Designing a minibinder against DsrH

The target is the sulfur relay protein DsrH from Thalassotalea, or possibly one domain of it.

Target sequence: MSTLHLIRGSALNNNFDHYQSLVSVDDDVILMDDGCYNVNILWLATLSTNRIFVVTEHMQARGLTVPEGVMEITAKQLPKQLFKHTNNITWT

The binding site includes a largely hydrophobic helical patch formed by the target's A75, L78, P79, L82 and F83. Beside it lie a strand carrying N88, I89 and T90, and the charged loop residues R8 and D33.

The starting design is a 93-residue minibinder: DFFFFFLFNFKSSPVGNFLYTILYIHSEYIKDDDDLYKQFLDYFKKTVKKFSPEDKKEIYKLSQFAYDHAAVDPSLKKFLKDALEFVKENIDN

Modelled complex:
């Protein structure tokens, strides 16, 4: 049982406290759209999972560099990520 | 506009958030890929089949609302029609 978390907005502009408590060790987190701006924010290191992904095209569009320890997926791979999990939650 | 409208509904329930995600990913990334469409619909069906009767009624209402008000994309409208047929057949299980 695991959840895919799709983060589409910045924690600077949104209150994500209630979502953060829903992240478990077996979950995946995808930073996409403006959620890519979270890539260097310290609260990501406090999540129960270390499986953090970014969408390559969305990072490139924003001029952001992928830090060490963060994995990349392409936009074409994004729909199939849902099938790896039994639930999904979008953070906006 | 469509996704903004759903954001109000999603803040109040996990079922609404699930449907929002499904519709958003469909509209942005699946489009006319028949194999991916089938996998996505199967994912929806498997998930909804495990819903409580109350959650099945909720996703039915939300899907109907989306179908009635999100008419700009024929592929998305077809997905919602297939989703509604499945939920209607399973709402009493």
């Amino acid at each position: 049982m695991s959840t895919l978390h799709l983060i589409r907005g910045s924690a600077l502009n949104n209150n994500f406290d209630h979502y953060q408590s829903l992240v478990s060790v077996d979950d995946d987190v995808i930073l996409m759209d403006d959620g890519c701006y979270n890539v260097n924010i310290l609260w990501l290191a406090t999540l129960s999972t270390n499986r953090i992904f970014v969408v390559t095209e969305h990072m490139q569009a924003r001029g952001l560099t992928v830090p060490e320890g963060v994995m990349e997926i392409t936009a074409k791979q994004l729909p199939k990520q849902l099938f790896k999990h039994t639930n999904n939650i979008t953070w906006t | 506009d469509f996704f903004f409208f759903f954001l109000f509904n999603f803040k109040s329930s996990p079922v609404g958030n699930f449907l929002y995600t499904i519709l958003y990913i469909h509209s942005e990334y699946i489009k006319d890929d028949d194999d991916l469409y089938k996998q996505f619909l199967d994912y929806f069906k498997k998930t909804v089949k495990k819903f409580s009767p109350e959650d099945k009624k909720e996703i039915y209402k939300l899907s109907q609302f989306a179908y009635d008000h999100a008419a700009v994309d024929p592929s998305l409208k077809k997905f919602l029609k297939d989703a509604l047929e499945f939920v209607k057949e399973n709402i009493d299980n």

It meets the site mainly through helices 2 and 3. Every structure and outcome here is computed, and none is measured. Each mutant changes the binder and is compared with the running best, initially this starting design.

Y20W ranks far worse. The binder's Y20, on helix 2, hydrogen-bonds to the target's R8, and with tryptophan there the complex has no reliable predicted arrangement. The larger ring lacks tyrosine's hydroxyl, which is probably what the arginine needs.

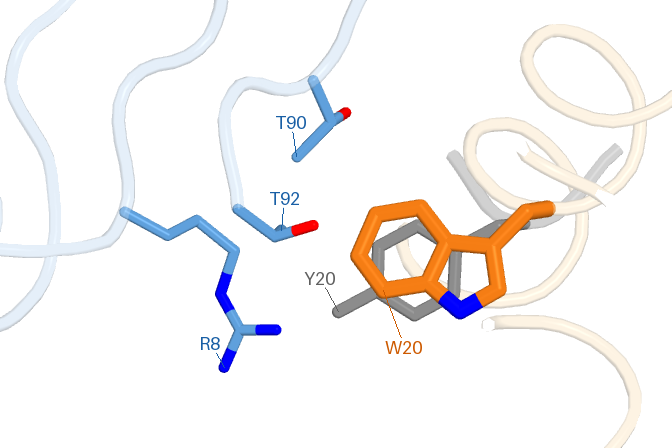
Y20W near the target's R8, T90 and T92, with the old side chain gray, the new one orange and target residues blue. These views use one predicted model apiece and draw its polar contacts as dashes; a bond that most other predictions lack is treated as absent in the text.

T47L ranks worse. The threonine on helix 3 only grazes the target's T86, and the mutant cannot be placed with confidence. So faint a contact does not explain the drop.

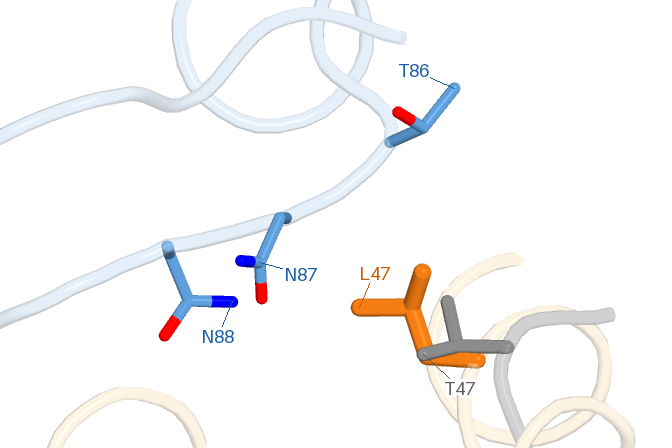
T47L beside the target's T86, N87 and N88.

With I25E/Y43H, the design ranks far worse. The binder's I25 rests against the target's L78, P79 and L82, while Y43 covers L82 and F83 and hydrogen-bonds to N88. No dependable binding mode remains. A charge in that greasy patch is plausibly costly, as is a shorter ring at 43, but their effects cannot be separated.

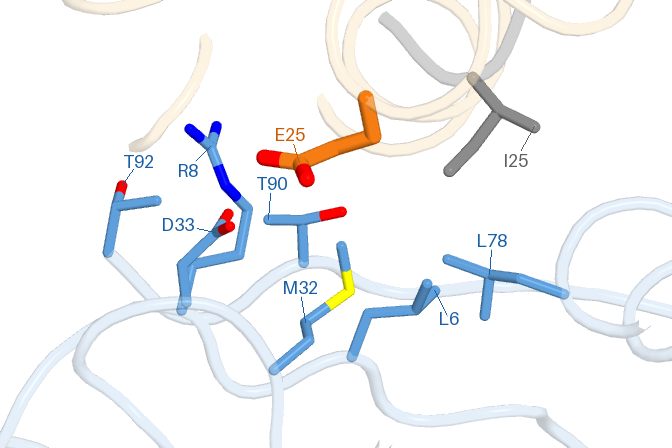
I25E, overlaid on the earlier design's pose, with target residues including R8, M32 and L78.

I30P/Y43H ranks worse. The binder's I30 leans on the target's P79 from helix 2, and the mutant's placement is uncertain. Proline can disrupt a helix, and histidine may not reach the target's N88 as tyrosine does, so either could be responsible.

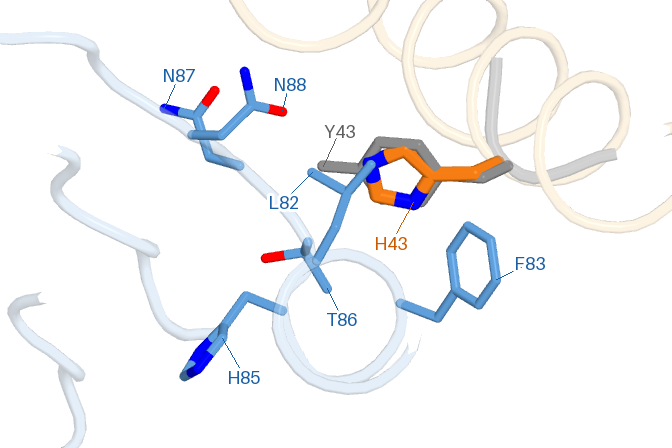
Y43H near the target's L82, F83 and N88.

The pair Y24Q/F40K ranks far worse. The binder's Y24 lies along the target's R8 and hydrogen-bonds to both R8 and D33, while F40 sits on L82 and F83. The prediction finds no convincing complex. Glutamine offers the arginine no ring, and lysine brings charge to a hydrophobic surface; both may hurt.

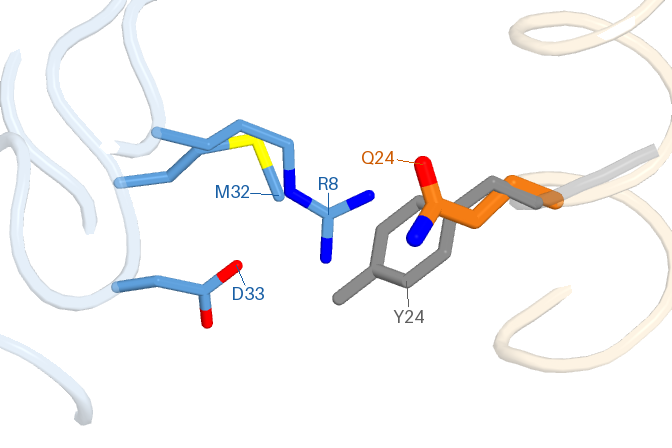
Y24Q with the target's R8, M32 and D33.

F40W also ranks far worse. Phenylalanine's contacts with the target's L82 and F83 give way to an unsettled interface. Tryptophan is hydrophobic too, so the likely trouble is its size and shape at this spot on helix 3.

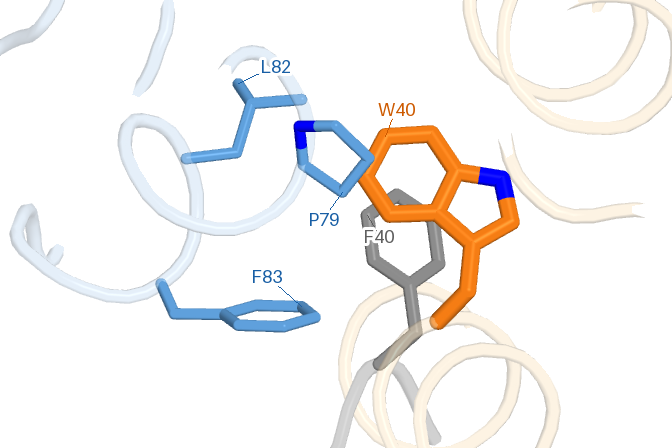
F40W against the target's P79, L82 and F83.

Y24L/Q39F ranks far worse, with no trustworthy docking. Leucine cannot make Y24's hydrogen bonds to the target's R8 and D33, and phenylalanine adds bulk where Q39 touches the target's F83. Both replacements of Y24 do badly, which hints that it matters, though each comes with another mutation.

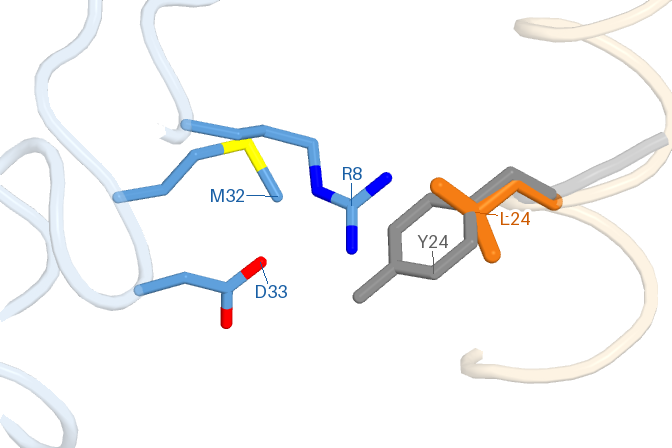
Y24L, overlaid on the earlier design's pose, near the target's R8, M32 and D33.

On its own, Y29I ranks far worse. This helix 2 tyrosine spreads over the target's A75, L78 and P79 and hydrogen-bonds to H58. With isoleucine, the binder has no clear position. Hydrophobicity alone seems insufficient where a long ring with a polar tip can serve both kinds of neighbor.

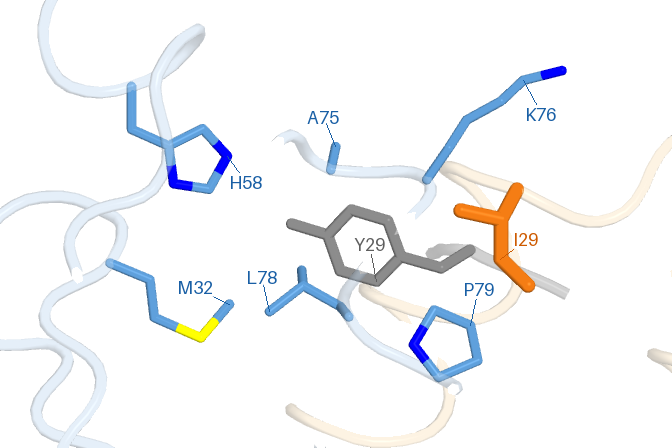
Y29I among target residues including H58, A75, L78 and P79.

I30V ranks better and becomes the running best. Valine sits against the target's P79 just as isoleucine does, with one carbon fewer. The smaller side chain may fit more comfortably, but the contacts show no clear reason for the gain.

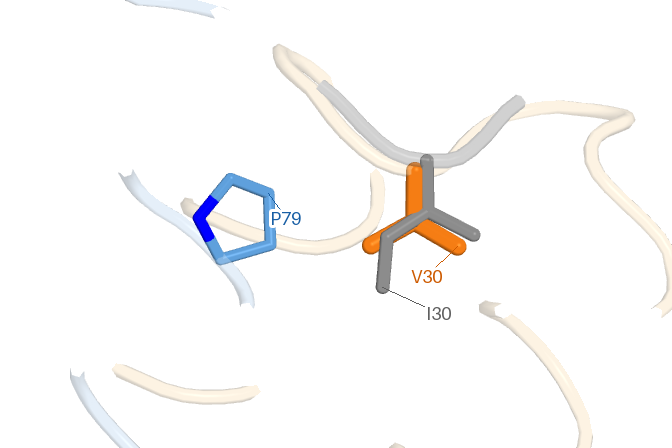
I30V next to the target's P79.

K61S ranks about the same and is not kept. Neither lysine nor serine at this helix 4 position makes a lasting contact with the target, which fits the neutral result.

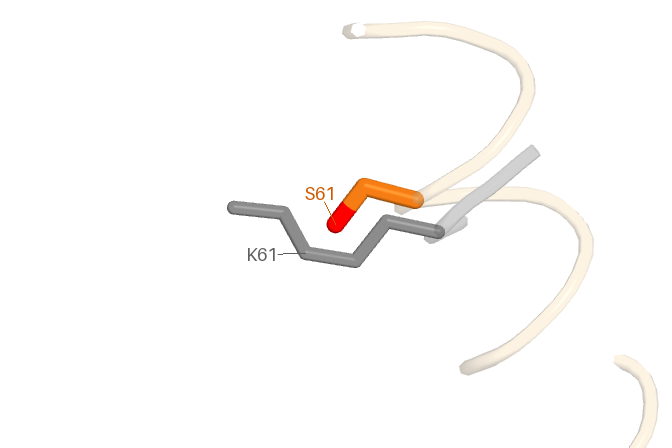
K61S, with no target residue close enough to show.

F8K/F40M ranks better, and both mutations join I30V in the running best. On helix 1, the binder's F8 only brushes the target's T92, and lysine makes no consistent contact. At 40, phenylalanine by now touches the target's P79, L82 and F83, and methionine retains L82 and F83. A flexible hydrophobic chain may settle in where tryptophan cannot, though removing a greasy residue from the interface's edge could equally be what helps.

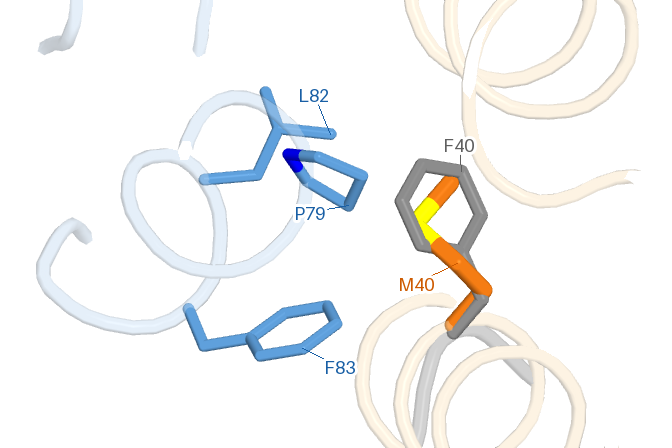
F40M with the target's P79, L82 and F83.

Q39M/Y43S ranks far worse, and the predicted complex becomes unreliable. Methionine could in principle replace Q39's contact with the target's F83. Serine, however, is too small to cover L82 and F83 as Y43 does while reaching N88. That makes Y43S the likelier cause, although it is not tested alone.

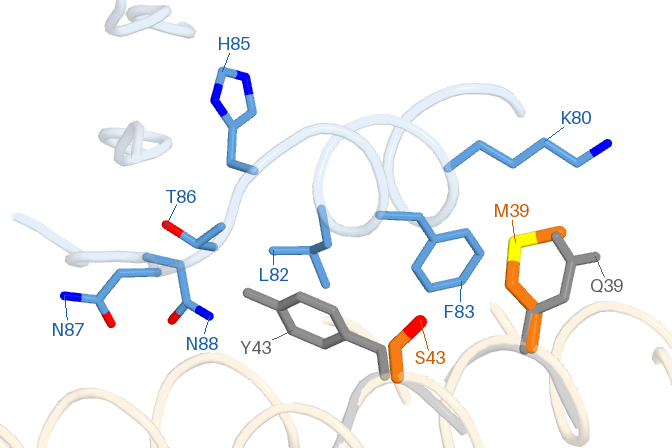
Y43S and Q39M, overlaid on the earlier design's pose, near the target's L82, F83 and N88.

For N17H/T47F, the ranking is far worse. The binder's N17, on helix 2, touches the target's I89 and hydrogen-bonds to the backbone of T90, while T47 just skims T86. The mutant has no well-defined placement. Histidine may miss the geometry of that backbone bond, or phenylalanine may crowd the target's loop.

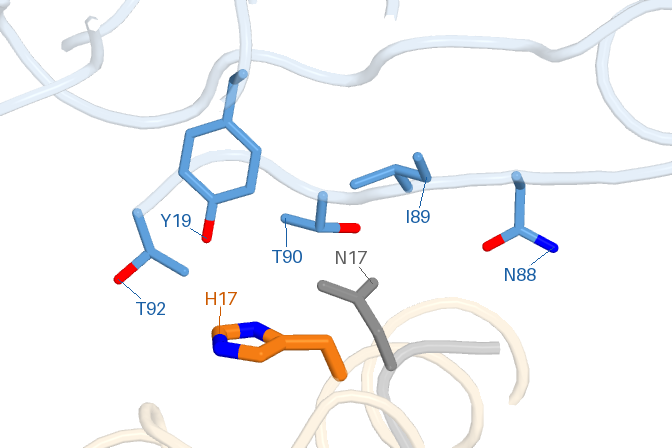
N17H near the target's N88, I89 and T90.

Y20F ranks far worse. In the running best, Y20 hydrogen-bonds to the target's R8 and lies against T90. Phenylalanine makes only a glancing contact with R8, and the binder's Y24 loses its own hydrogen bond to that arginine. Only a hydroxyl has been removed, so that group appears to hold R8 where both tyrosines can engage it. This reading also fits Y20W.

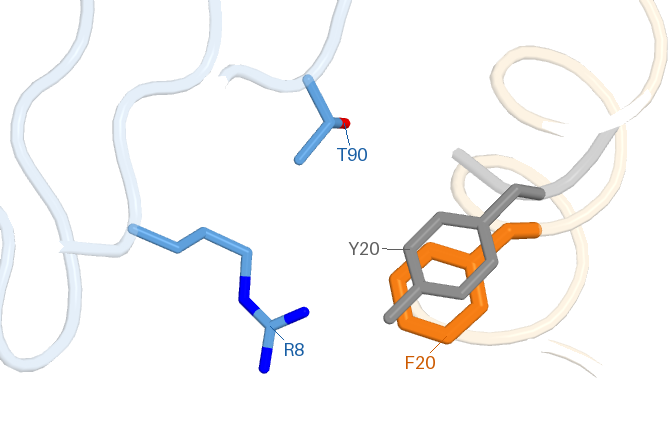
Y20F beside the target's R8 and T90.

Y29H/L36Y ranks far worse and yields no credible binding mode. Histidine is shorter and more polar than Y29, so it may neither reach the target's H58 nor suit A75, L78 and P79. Tyrosine meanwhile puts a large ring where L36, on helix 3, nestles against the target's P79 and K80.

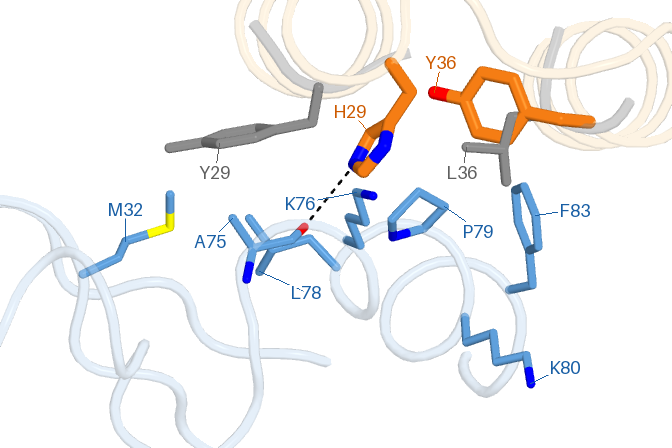
Y29H and L36Y with target residues including A75, P79, K80 and F83.

L36F alone ranks far worse as well. Leucine's fit against the target's P79 and K80 is replaced by an uncertain complex. Together with the previous mutant, this suggests little room for an aromatic ring here.

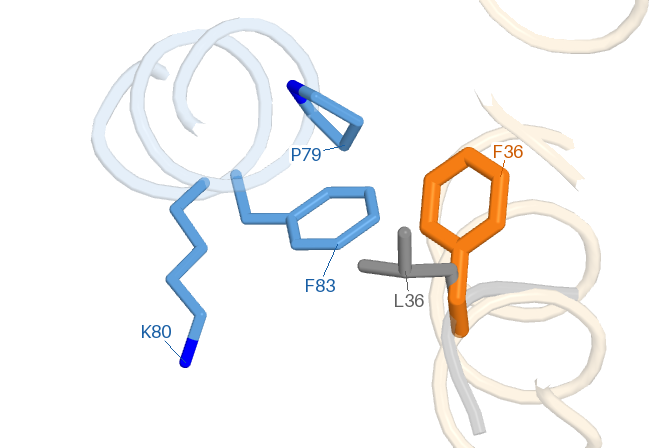
L36F near the target's P79, K80 and F83.

K11M/T47L ranks better, and both mutations are carried forward. On helix 1, lysine's hydrogen bond to the target's T92 is exchanged for methionine lying across T90 and T92, whose methyl groups suit a nonpolar partner. L47 now makes firm contact with the target's T86. Elsewhere, the binder's Y43 gains hydrogen bonds to the target backbone at L82 and H85, while T21 loses its bond to N88. T47L alone ranked worse in the starting design, so K11M may drive the gain, or leucine may help only in this changed setting.

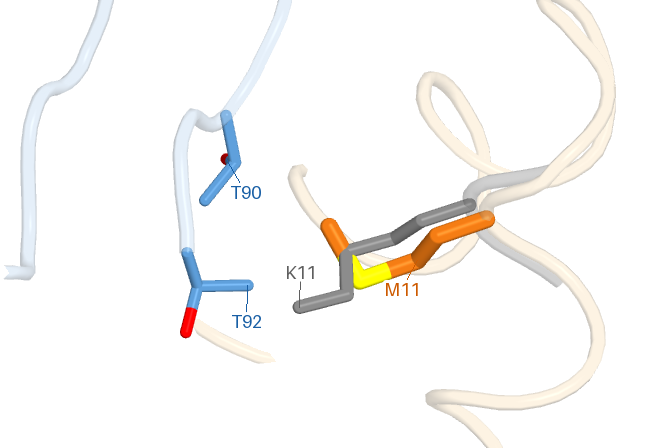
K11M alongside the target's T90 and T92.

K50G leaves the ranking essentially level and is set aside. Glycine tends to weaken helices, but this helix 3 position has no persistent target contact before or after.

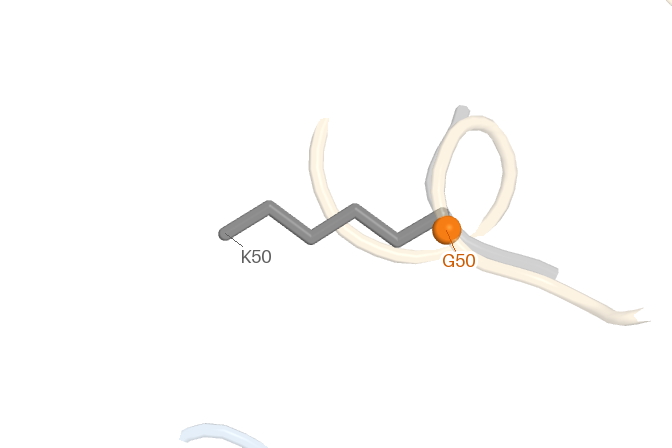
K50G, with no target residue near enough to draw.

F2P/S12P ranks about the same and is not adopted. Position 2 in helix 1 and position 12 in a loop have no stable contact with the target, with or without proline. The binder's Y20 picks up a contact with the target's T90, to no evident benefit.

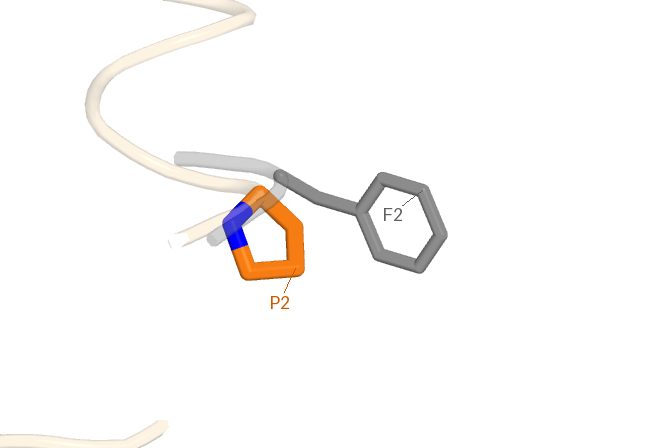
F2P, with no target residue within drawing range.

The best design overall carries F8K/K11M/I30V/F40M/T47L. It ranks far better than the start, and its interface is predicted with confidence.

Final sequence: DFFFFFLKNFMSSPVGNFLYTILYIHSEYVKDDDDLYKQMLDYFKKLVKKFSPEDKKEIYKLSQFAYDHAAVDPSLKKFLKDALEFVKENIDN

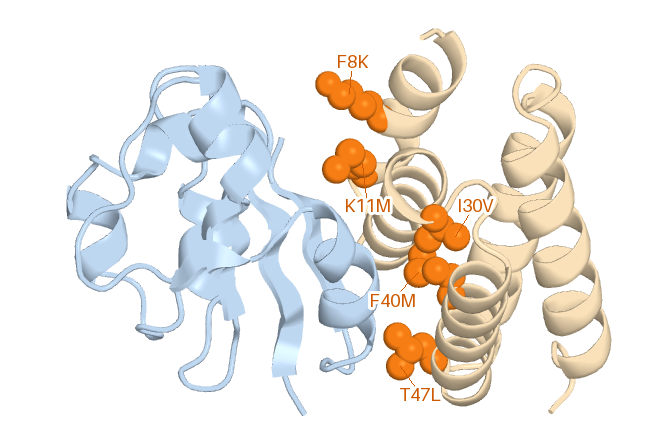
The final complex, with the target pale blue, the binder pale orange and the side chains that differ from the start as orange spheres.

Against DsrH, the predictions favor tyrosines that combine a broad ring with a hydrogen-bonding tip. The binder's Y20 and Y24 engage the target's R8, with Y24 also reaching D33. Y29 links the hydrophobic patch to the target's H58, and Y43 links it to N88 and the nearby backbone. The evidence is most direct for Y20 and Y29, since Y24 and Y43 change only in pairs. Along the target's strand, the modelled interface uses the binder's small polar N17 and T21, with F18 against N88.

Over the target's P79, L82 and F83, the predictions favor moderately sized hydrophobic side chains: the binder's I25, V30, L36 and M40. M11 and L47 add nonpolar contacts at the edges, with support only as a pair. The changes to avoid are losing the hydroxyl at 20, shortening Y29, placing an aromatic ring at 36 or tryptophan at 40, and probably putting charge into the hydrophobic patch. Binder positions 2, 12, 50 and 61 make little predicted difference with the substitutions tried.